# Mutating a two-helix minibinder against a MarR-type domain

The target is an HTH marR-type domain-containing protein from Negativicutes. Its site is mostly helical, combining a stretch near the N-terminus with the C-terminal helices and nearby loops.

Target sequence: MHHSKVDLSSLQIHALETLRGEKIVTMTVLANELRMPKTQTTRIVDKLVSRKLVQREYDSTDRRIIKVSLTEAGLELLNFVVNDAIEILADKLKSLDEKDLSVLSSTATRMIEVVKALPL

The starting binder has 72 residues, with two helices joined by an acidic loop.

Starting binder sequence: SKKRKKLILKVATILGAFIFYYLWVEYIKERSRLGDDDDDDDDFSADDAADIFLRALKRSARLAEEIVEKLE

Here is the predicted structure of the unmutated complex.
């Protein structure tokens, strides 16, 4: 399957990635993470649910609370999109010599460690 | 070689994760600058920008780490 069969907007991809990282969130939390009004977030979630990429659950103790999470299909599609983007970038990196690649790898790994340690 | 290919994929994953969230930050900034909603108090201040960018950095690092672990 080619990229043209993945019909996801940038906003939809970010919503799916947020749900992948957080596992399950309320609509309020998702809206906050996307920096969007709750009404617009609901519309995005409606579209993703209709495509069976996202699912809703009502909280068992307070049914006004709606939680959202990825389905298996949503995770699979997101992984496909992410892996495809990685391969495209990897193709562009093939021209690096071994020393530059090694330095870049160690530097990027160190960057992850430093960023993880930053206070929020 | 297999070692070289793994190294390229690791680098691509890490860079890709940071680029992904950088582009998201730019999207948020562009949407806020245009001010099309009735929420006119959405001035993009330096403090707001730093918070958005730092959160994006944290998410980039988390995404990169999780994907790199799956390359095993």
């Amino acid at each position: 399957m080619h990229h043209s069969k993945v019909d996801l907007s940038s906003l939809q991809i970010h919503a799916l990635e947020t749900l992948r990282g957080e596992k399950i969130v309320t609509m309020t939390v998702l809206a906050n993470e996307l920096r969007m009004p709750k009404t617009q977030t609901t519309r995005i979630v409606d579209k993703l649910v209709s495509r069976k990429l996202v699912q809703r659950e009502y909280d068992s103790t307070d049914r006004r609370i709606i939680k959202v999470s990825l389905t298996e299909a949503g995770l699979e599609l997101l992984n496909f999109v992410v892996n495809d983007a990685i391969e495209i970038l990897a193709d562009k990196l093939k021209s690096l010599d071994e020393k530059d690649l090694s330095v870049l790898s160690s530097t990027a790994t160190r960057m992850i460690e430093v960023v993880k340690a930053l206070p929020l | 070689s297999k070692k070289r290919k793994k190294l390229i994929l690791k680098v691509a994953t890490i860079l890709g994760a940071f680029i992904f969230y950088y582009l998201w930050v730019e999207y948020i900034k562009e949407r806020s600058r245009l001010g099309d909603d009735d929420d006119d108090d959405d001035d993009f201040s330096a403090d707001d920008a730093a918070d958005i960018f730092l959160r994006a950095l944290k998410r980039s690092a988390r995404l990169a780490e999780e994907i790199v672990e799956k390359l095993e």

All structures and binding outcomes here come from computer prediction, not laboratory measurement. Each candidate is made from the working design, the best binder so far, and compared with it.

## 1. G16S, I19G, Y21F, K58P

G16S, I19G, Y21F and K58P leave the binder a much weaker one in the prediction. Binder K58, in helix 2, hydrogen-bonds to the backbone of target V115, K116 and L118, whereas proline only touches target L120 and may also distort the helix. In helix 1, S16 gains contacts with target A85 and I86, while positions 19 and 21 lose marginal ones. K58P is the likeliest cause, though it is not tested alone. The starting binder remains the working design.

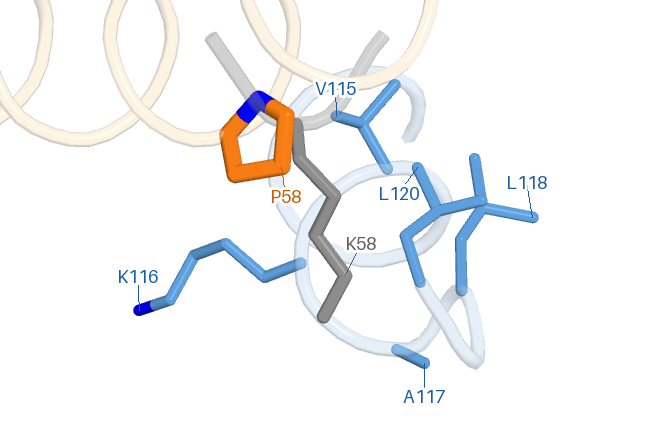
Binder mutation K58P near target V115, K116, L118 and L120, with the old side chain in gray, the new one in orange and target residues in blue. These views use one predicted model apiece and draw its polar contacts as dashes; the text counts only contacts that most of the models share.

## 2. L7F, I8L

Note: L7F with I8L is expected to weaken the complex with the target. Early in helix 1, F7 keeps the leucine's contacts with target L101 and S105 and adds S102. Binder L8 stays against target K94 and L101 but trades A90 for L93. The contacts show no clear reason for the decline, and neither mutation is kept.

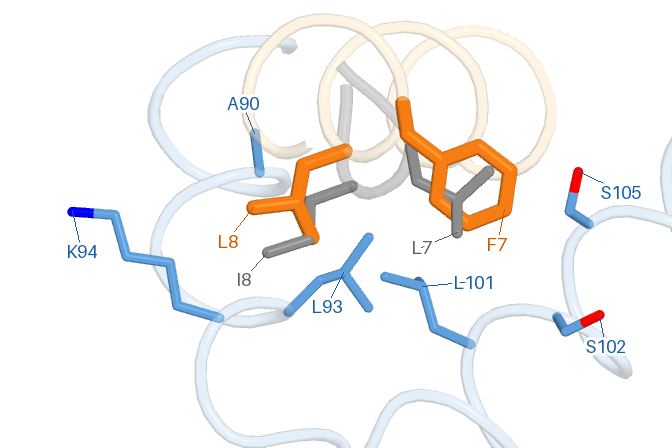
Binder mutations I8L and L7F with target A90, L93, K94, L101, S102 and S105.

## 3. R4S, A61L

Entry for the R4S, A61L variant. Predicted verdict: a roughly equivalent binder. Serine gives up binder R4's salt bridge to target E98 and its hydrogen bonds to the backbone of target K94 and L96. In helix 2, L61 meets target I112 and V115, as alanine does. Either both changes matter little, or the larger hydrophobic side chain offsets the lost bonds. The working design stays as it is.

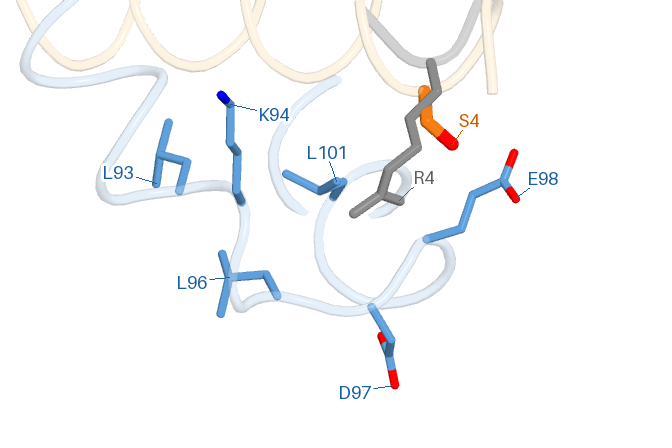
Binder mutation R4S beside target K94, L96, E98 and L101.

## 4. W24Y, R31A

Once W24Y and R31A are introduced, the modelled binder becomes weaker. Binder W24, in helix 1, lies against target L11, H14 and L34. Tyrosine keeps the first two but replaces the packing against L34 with a hydrogen bond to its backbone. Alanine cannot make binder R31's bonds to the backbone of target L34 and R35. Either loss could loosen this end of the helix, and both mutations are dropped.

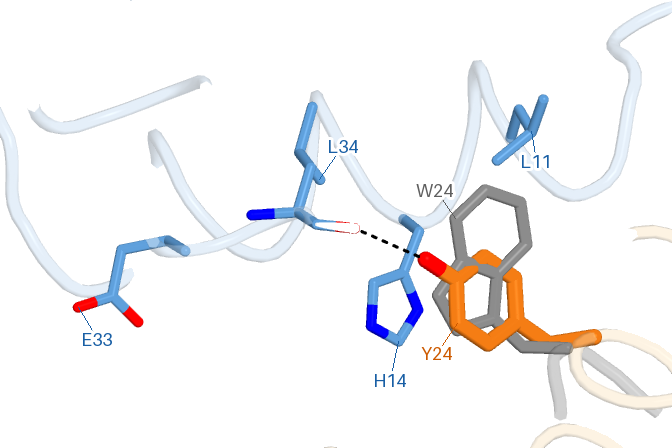
Binder mutation W24Y among target L11, H14 and L34.

## 5. L7F, I52K

The L7F, I52K variant's predicted affinity falls sharply, and the model finds no reliable placement for it. In the working design, binder L7 touches target L101 and S105, and binder I52, in helix 2, rests against target R35. Lysine would bring a positive charge up to that arginine. Since L7F still docks in candidate 2, I52K is the stronger suspect. Neither is kept.

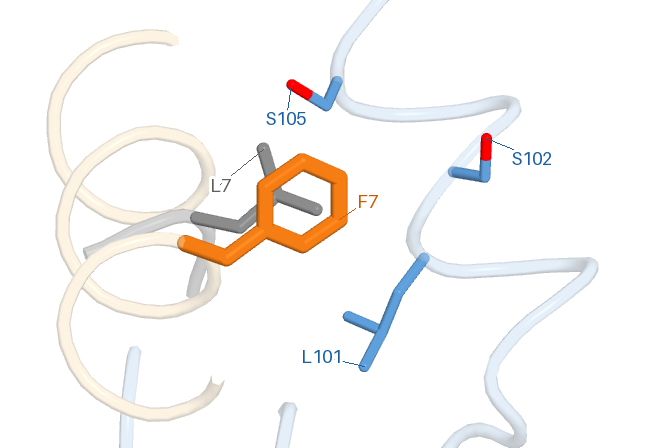
Binder mutation L7F near target L101, S102 and S105.

## 6. F20M, Y27W, L57M, R59S

Carrying F20M, Y27W, L57M and R59S, the binder is expected to attach far less firmly. The ring of binder F20, in helix 1, covers target I13, H14 and E17, where methionine finds no lasting contact. In helix 2, serine loses binder R59's salt bridges to target E22 and E33. Binder W27 and M57 make fuller contact with target L11 and V115 respectively, apparently too little to compensate. The set is discarded.

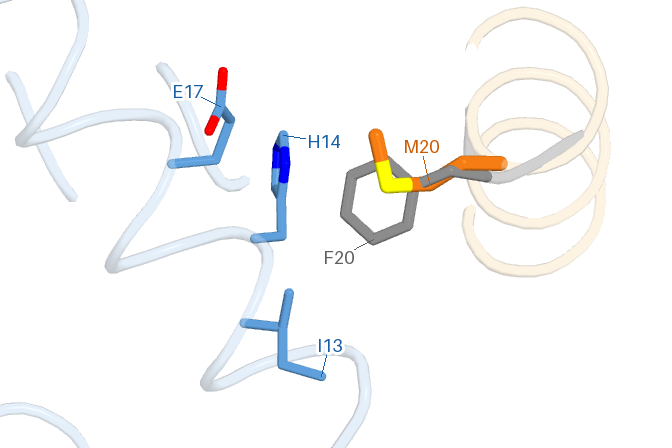
Binder mutation F20M facing target I13, H14 and E17.

## 7. K10E, R59V

K10E and R59V leave the binder much weaker, according to the model. In helix 1, glutamate loses binder K10's hydrogen bond to target T109. Valine, short and uncharged, cannot replace binder R59 between target E22 and E33. This second setback involving R59 suggests that the acidic patch favors a positive partner, although other mutations are present both times. The working design is unchanged.

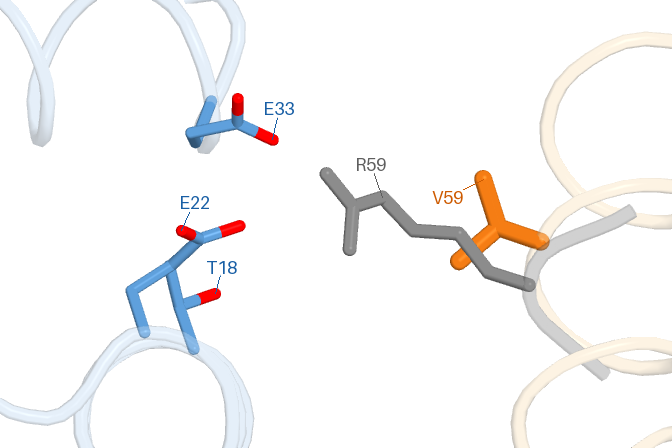
Binder mutation R59V with target T18, E22 and E33.

## 8. I8T, R55W, A61L, L63R

Note: the combination of I8T, R55W, A61L and L63R is expected to weaken the complex. The smaller, polar T8 touches target A90 and L93 but leaves K94 and L101. In helix 2, W55 exchanges a salt bridge to target E33 for packing along E33 to R35, and L61 keeps alanine's partners. Binder R63 pairs with target E17 but also approaches the like-charged R20. Poorer hydrophobic cover at binder position 8 is one plausible cause among several. None is carried forward.

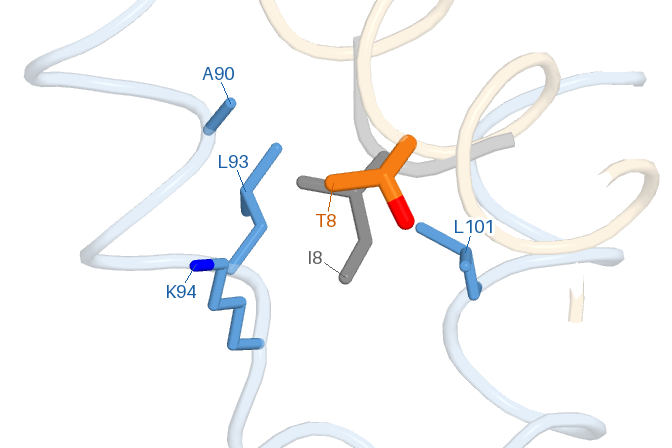
Binder mutation I8T with target A90, L93, K94 and L101.

## 9. I14T, F20Q, Y27I, R55K

Entry for the I14T, F20Q, Y27I, R55K variant. Predicted verdict: a severely impaired binder, with no dependable bound structure. In the working design, binder I14 lies against target A108 and I112, and binder F20 against target I13, H14 and E17. Making both polar probably undermines helix 1 at two separate patches. Y27I alters only a glancing contact with target L11, and R55K preserves the charge near target E33. All are set aside.

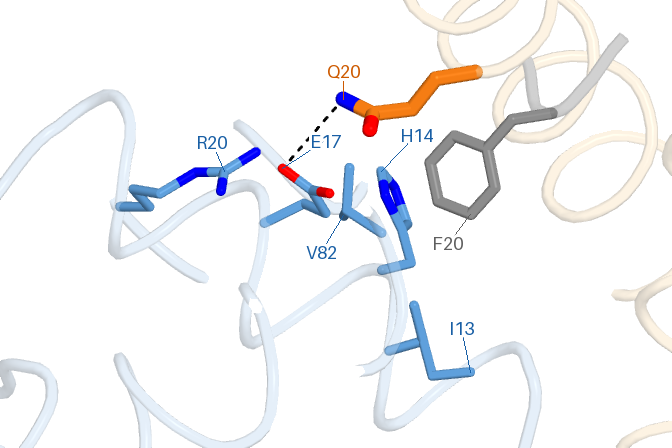
Binder mutation F20Q near target I13, H14 and E17.

## 10. L9D, V11H, G16M, F20M

Once L9D, V11H, G16M and F20M are introduced, predicted binding becomes far weaker and the docking uncertain. Binder V11 normally nestles among target L93, L101, L104 and S105, a largely hydrophobic pocket that probably suits a bulkier, polar histidine poorly. The other helix 1 changes put a charge near target I86, add bulk near target L89 and remove the ring beside target H14. Their effects cannot be separated, and none is kept.

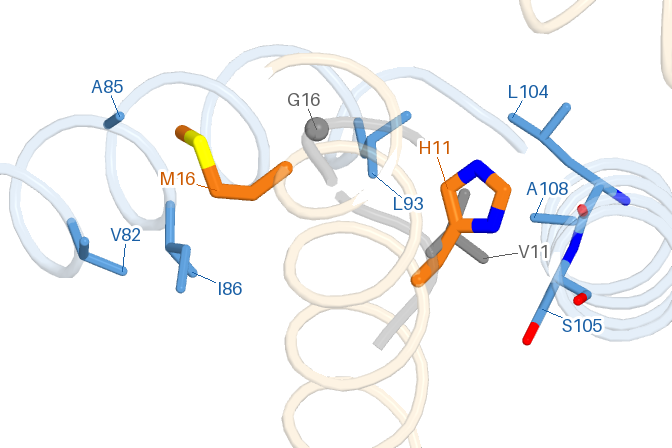
Binder mutations V11H and G16M with target A85, I86, L93, L104 and S105.

## 11. E66H, I67Y

The E66H, I67Y variant's predicted affinity increases. Near the end of helix 2, binder E66 forms a salt bridge with target R20, whereas histidine both hydrogen-bonds to that arginine and lies against it. Binder I67 touches target I86, while tyrosine reaches target V82 and N79 and hydrogen-bonds to the latter. Rings with polar groups seem to suit this mixed surface, though the credit belongs to the pair. The gain comes despite binder R62 losing its salt bridge to target E22. This candidate becomes the working design.

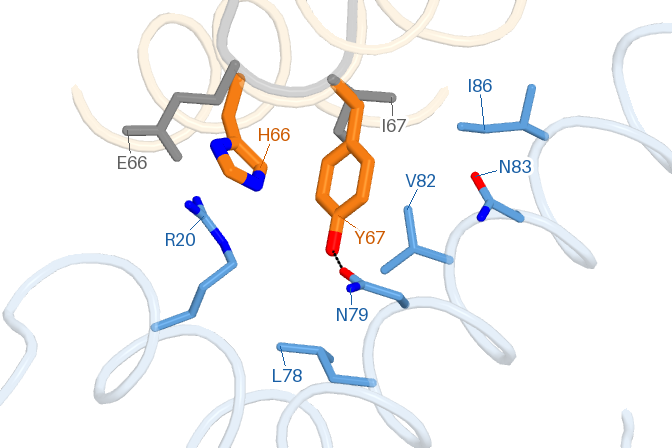
Binder mutations I67Y and E66H with target R20, N79, V82 and I86.

## 12. R4Y, I8D, F20T, H66Y

Carrying R4Y, I8D, F20T and H66Y, the binder is predicted to attach far less firmly, without a trustworthy docked position. Aspartate would place a charge where binder I8 meets target A90, K94 and L101, and threonine removes the ring beside target H14. Both are plausible causes. The tyrosines also replace binder residues that bond to target E98 and R20. The working design stands.

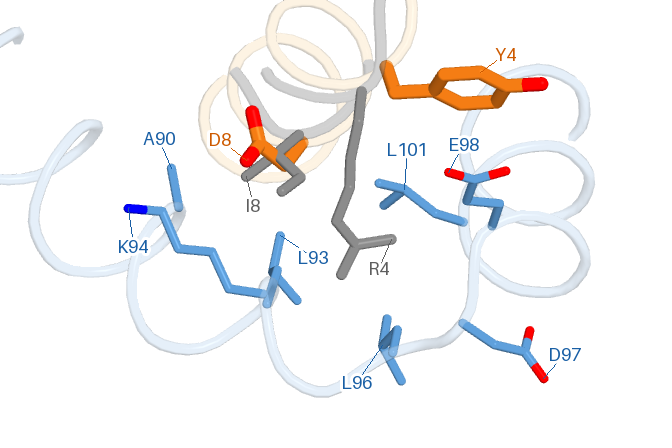
Binder mutations R4Y and I8D near target A90, K94, E98 and L101.

## 13. R4I, L7F, A12Q, G16R

R4I, L7F, A12Q and G16R leave a much weaker predicted binder, which the model cannot place with confidence. Binder A12 sits against target L89 and A90, and binder G16 is close to target L89, so long polar side chains may not fit. Losing R4's bond to target E98 and adding F7 near target L101 are less likely causes, since earlier candidates dock with each change. The set is dropped.

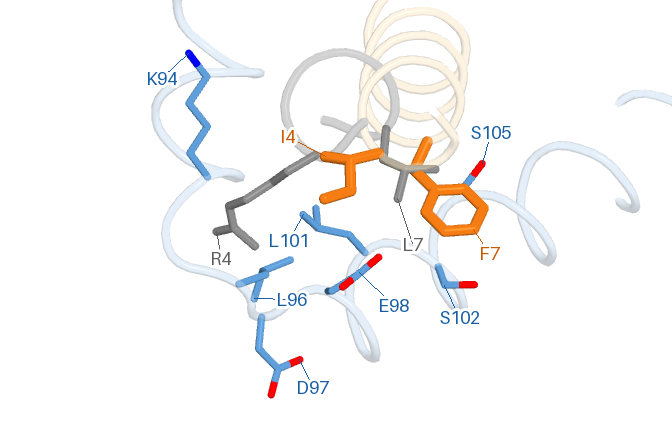
Binder mutations L7F and R4I with target K94, E98, L101 and S105.

## 14. I8K, A64Y

Note: I8K with A64Y is expected to weaken the complex greatly, and no convincing bound arrangement emerges. Lysine would put a positive charge into binder I8's place beside target L101 and the positive K94. In helix 2, tyrosine needs far more room than binder A64 occupies against target I112. Either could disrupt the fit, and neither is retained.

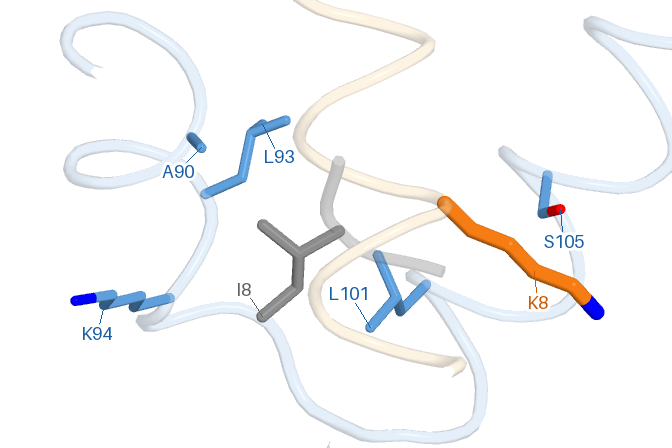
Binder mutation I8K near target A90, K94 and L101, with the variant laid onto the earlier design's pose.

## 15. R4E, A64L

Entry for the R4E, A64L variant. Predicted verdict: a heavily impaired binder whose position on the target is unresolved. Glutamate would turn binder R4's attraction to target E98 into repulsion, a harsher change than the serine of candidate 3. Leucine again enlarges binder position 64 against target I112. The shared result with candidate 14 hints at tight space there, without isolating it. The working design is retained.

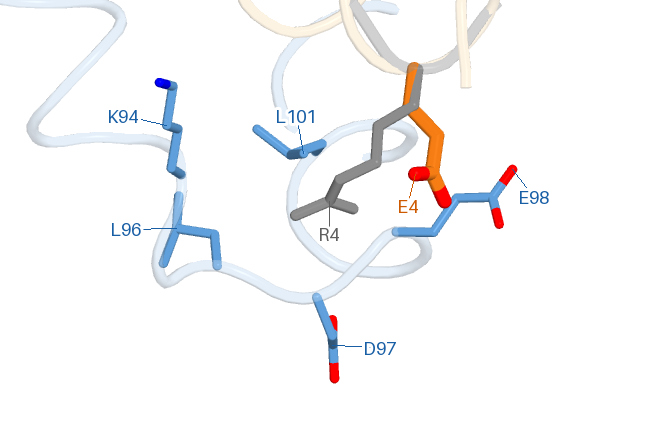
Binder mutation R4E beside target K94, L96, E98 and L101.

## 16. L7E, G16T, D40E, L63M

Once L7E, G16T, D40E and L63M are introduced, the binder is predicted to become tighter. Binder E7 still touches target L101 and now hydrogen-bonds to S105. Where glycine only grazes target L89, T16 rests against I86, and neighboring binder L15 gains contact with L89. In helix 2, M63 keeps target E17 and adds V82. Binder position 40, in the loop, stays clear of the target. Fuller packing around target V82 to L89 and the new hydrogen bond may both help, and all four mutations enter the working design.

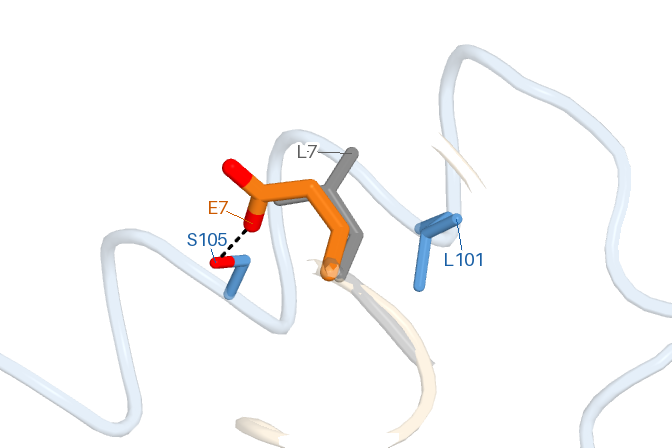
Binder mutation L7E with target L101 and S105.

## 17. L23K, R55N

The L23K, R55N variant's predicted affinity is roughly maintained. Binder position 23, in helix 1, has no persistent target partner with either side chain. Binder R55 by now lacks its salt bridge to target E33 and sits near the like-charged R35. Asparagine removes that charge but only brushes target E33, R35 and L120, so little seems to be gained or lost. The mutations are not adopted.

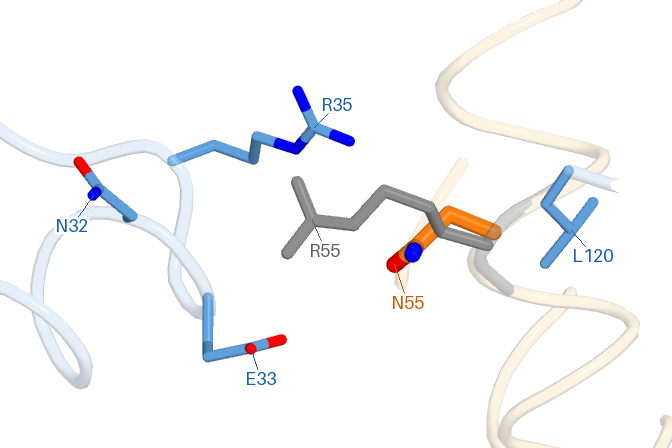
Binder mutation R55N near target E33, R35 and L120.

## 18. A12V, D39M

Carrying A12V and D39M, the binder is expected to attach much less firmly. Valine adds target I86 and L93 to binder A12's partners, L89 and A90. However, binder I8, V11 and L15 lose contact with target K94, L93 and L89 respectively, as though the branched side chain wedges helix 1 away. Binder position 39, in the loop, makes no stable contact either way. Crowding at position 12 is therefore the likelier cause, and both are discarded.

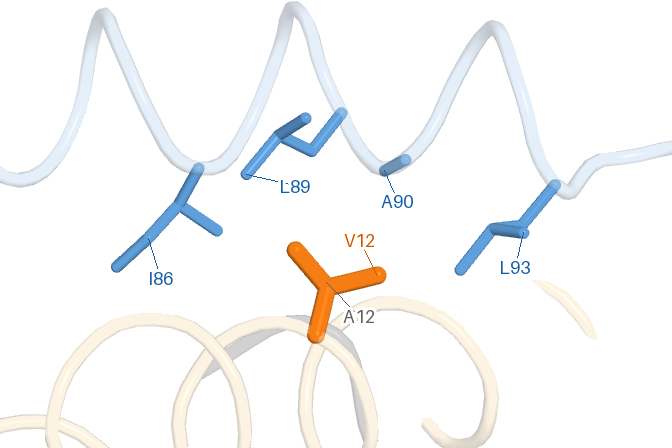
Binder mutation A12V against target I86, L89, A90 and L93.

## 19. L9K, F20Y, W24Y, R31K

L9K, F20Y, W24Y and R31K leave the binder weaker in the prediction. Binder K9 gains a salt bridge to target E87, and Y20 makes new hydrogen bonds to target H14 but loses E17. Binder Y24 again swaps packing against target L34 for a bond to its backbone, while K31 bonds to target Q40 instead of the R35 backbone. These polar gains along helix 1 apparently do not repay the losses. None is kept.

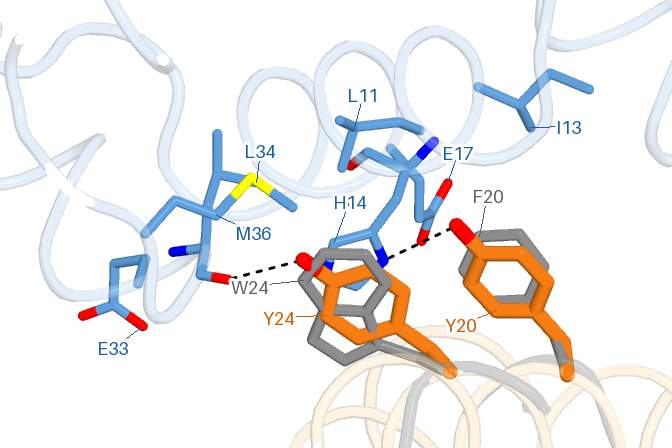
Binder mutations W24Y and F20Y with target L11, I13, H14, E17 and L34.

## The final design

The best design is candidate 16, which carries E66H and I67Y along with L7E, G16T, D40E and L63M. It is predicted to bind far better than the starting binder, through a confidently modelled interface.

Final binder sequence: SKKRKKEILKVATILTAFIFYYLWVEYIKERSRLGDDDDEDDDFSADDAADIFLRALKRSARMAEHYVEKLE

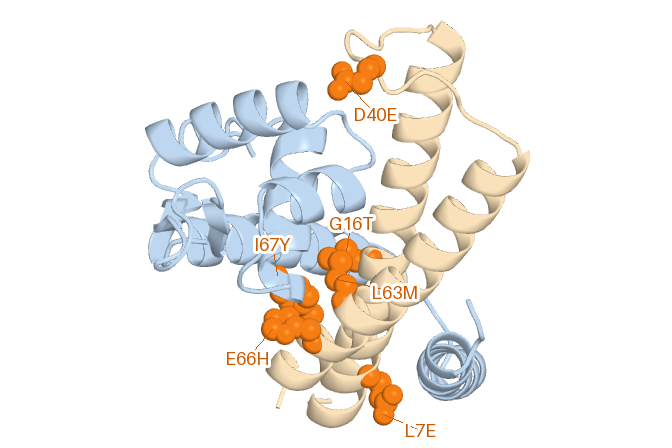
The whole final complex, with the target in pale blue, the binder in pale orange and side chains that differ from the start as orange spheres.

## What this target wants from a binder

Because the mutations come in groups, these preferences are inferences. Along helix 1, the predictions favor hydrophobic I8, V11 and I14 against the target's C-terminal helices, with a small A12 facing target L89 and A90. They favor aromatic F20 and W24 around target H14, and R31 reaching the backbone of target R35. Glutamate at binder position 7 and threonine at 16 fit well in combination with the other retained changes.

Along helix 2, they favor nonpolar I52 beside target R35, K58 bonding to the backbone near the target's C-terminus, and positive R59 facing target E33. A small A64 suits target I112, while M63, H66 and Y67 cover the mixed surface of target E17, R20, N79 and V82. Binder positions 23, 55 and 61 appear more tolerant.

The predictions disfavor polar or charged side chains at binder positions 8, 11, 14 and 20, extra bulk at 12 or 64, and proline at 58. They also weigh against like charges facing target R35 or E98, and against new contacts that cost their neighbors a close fit.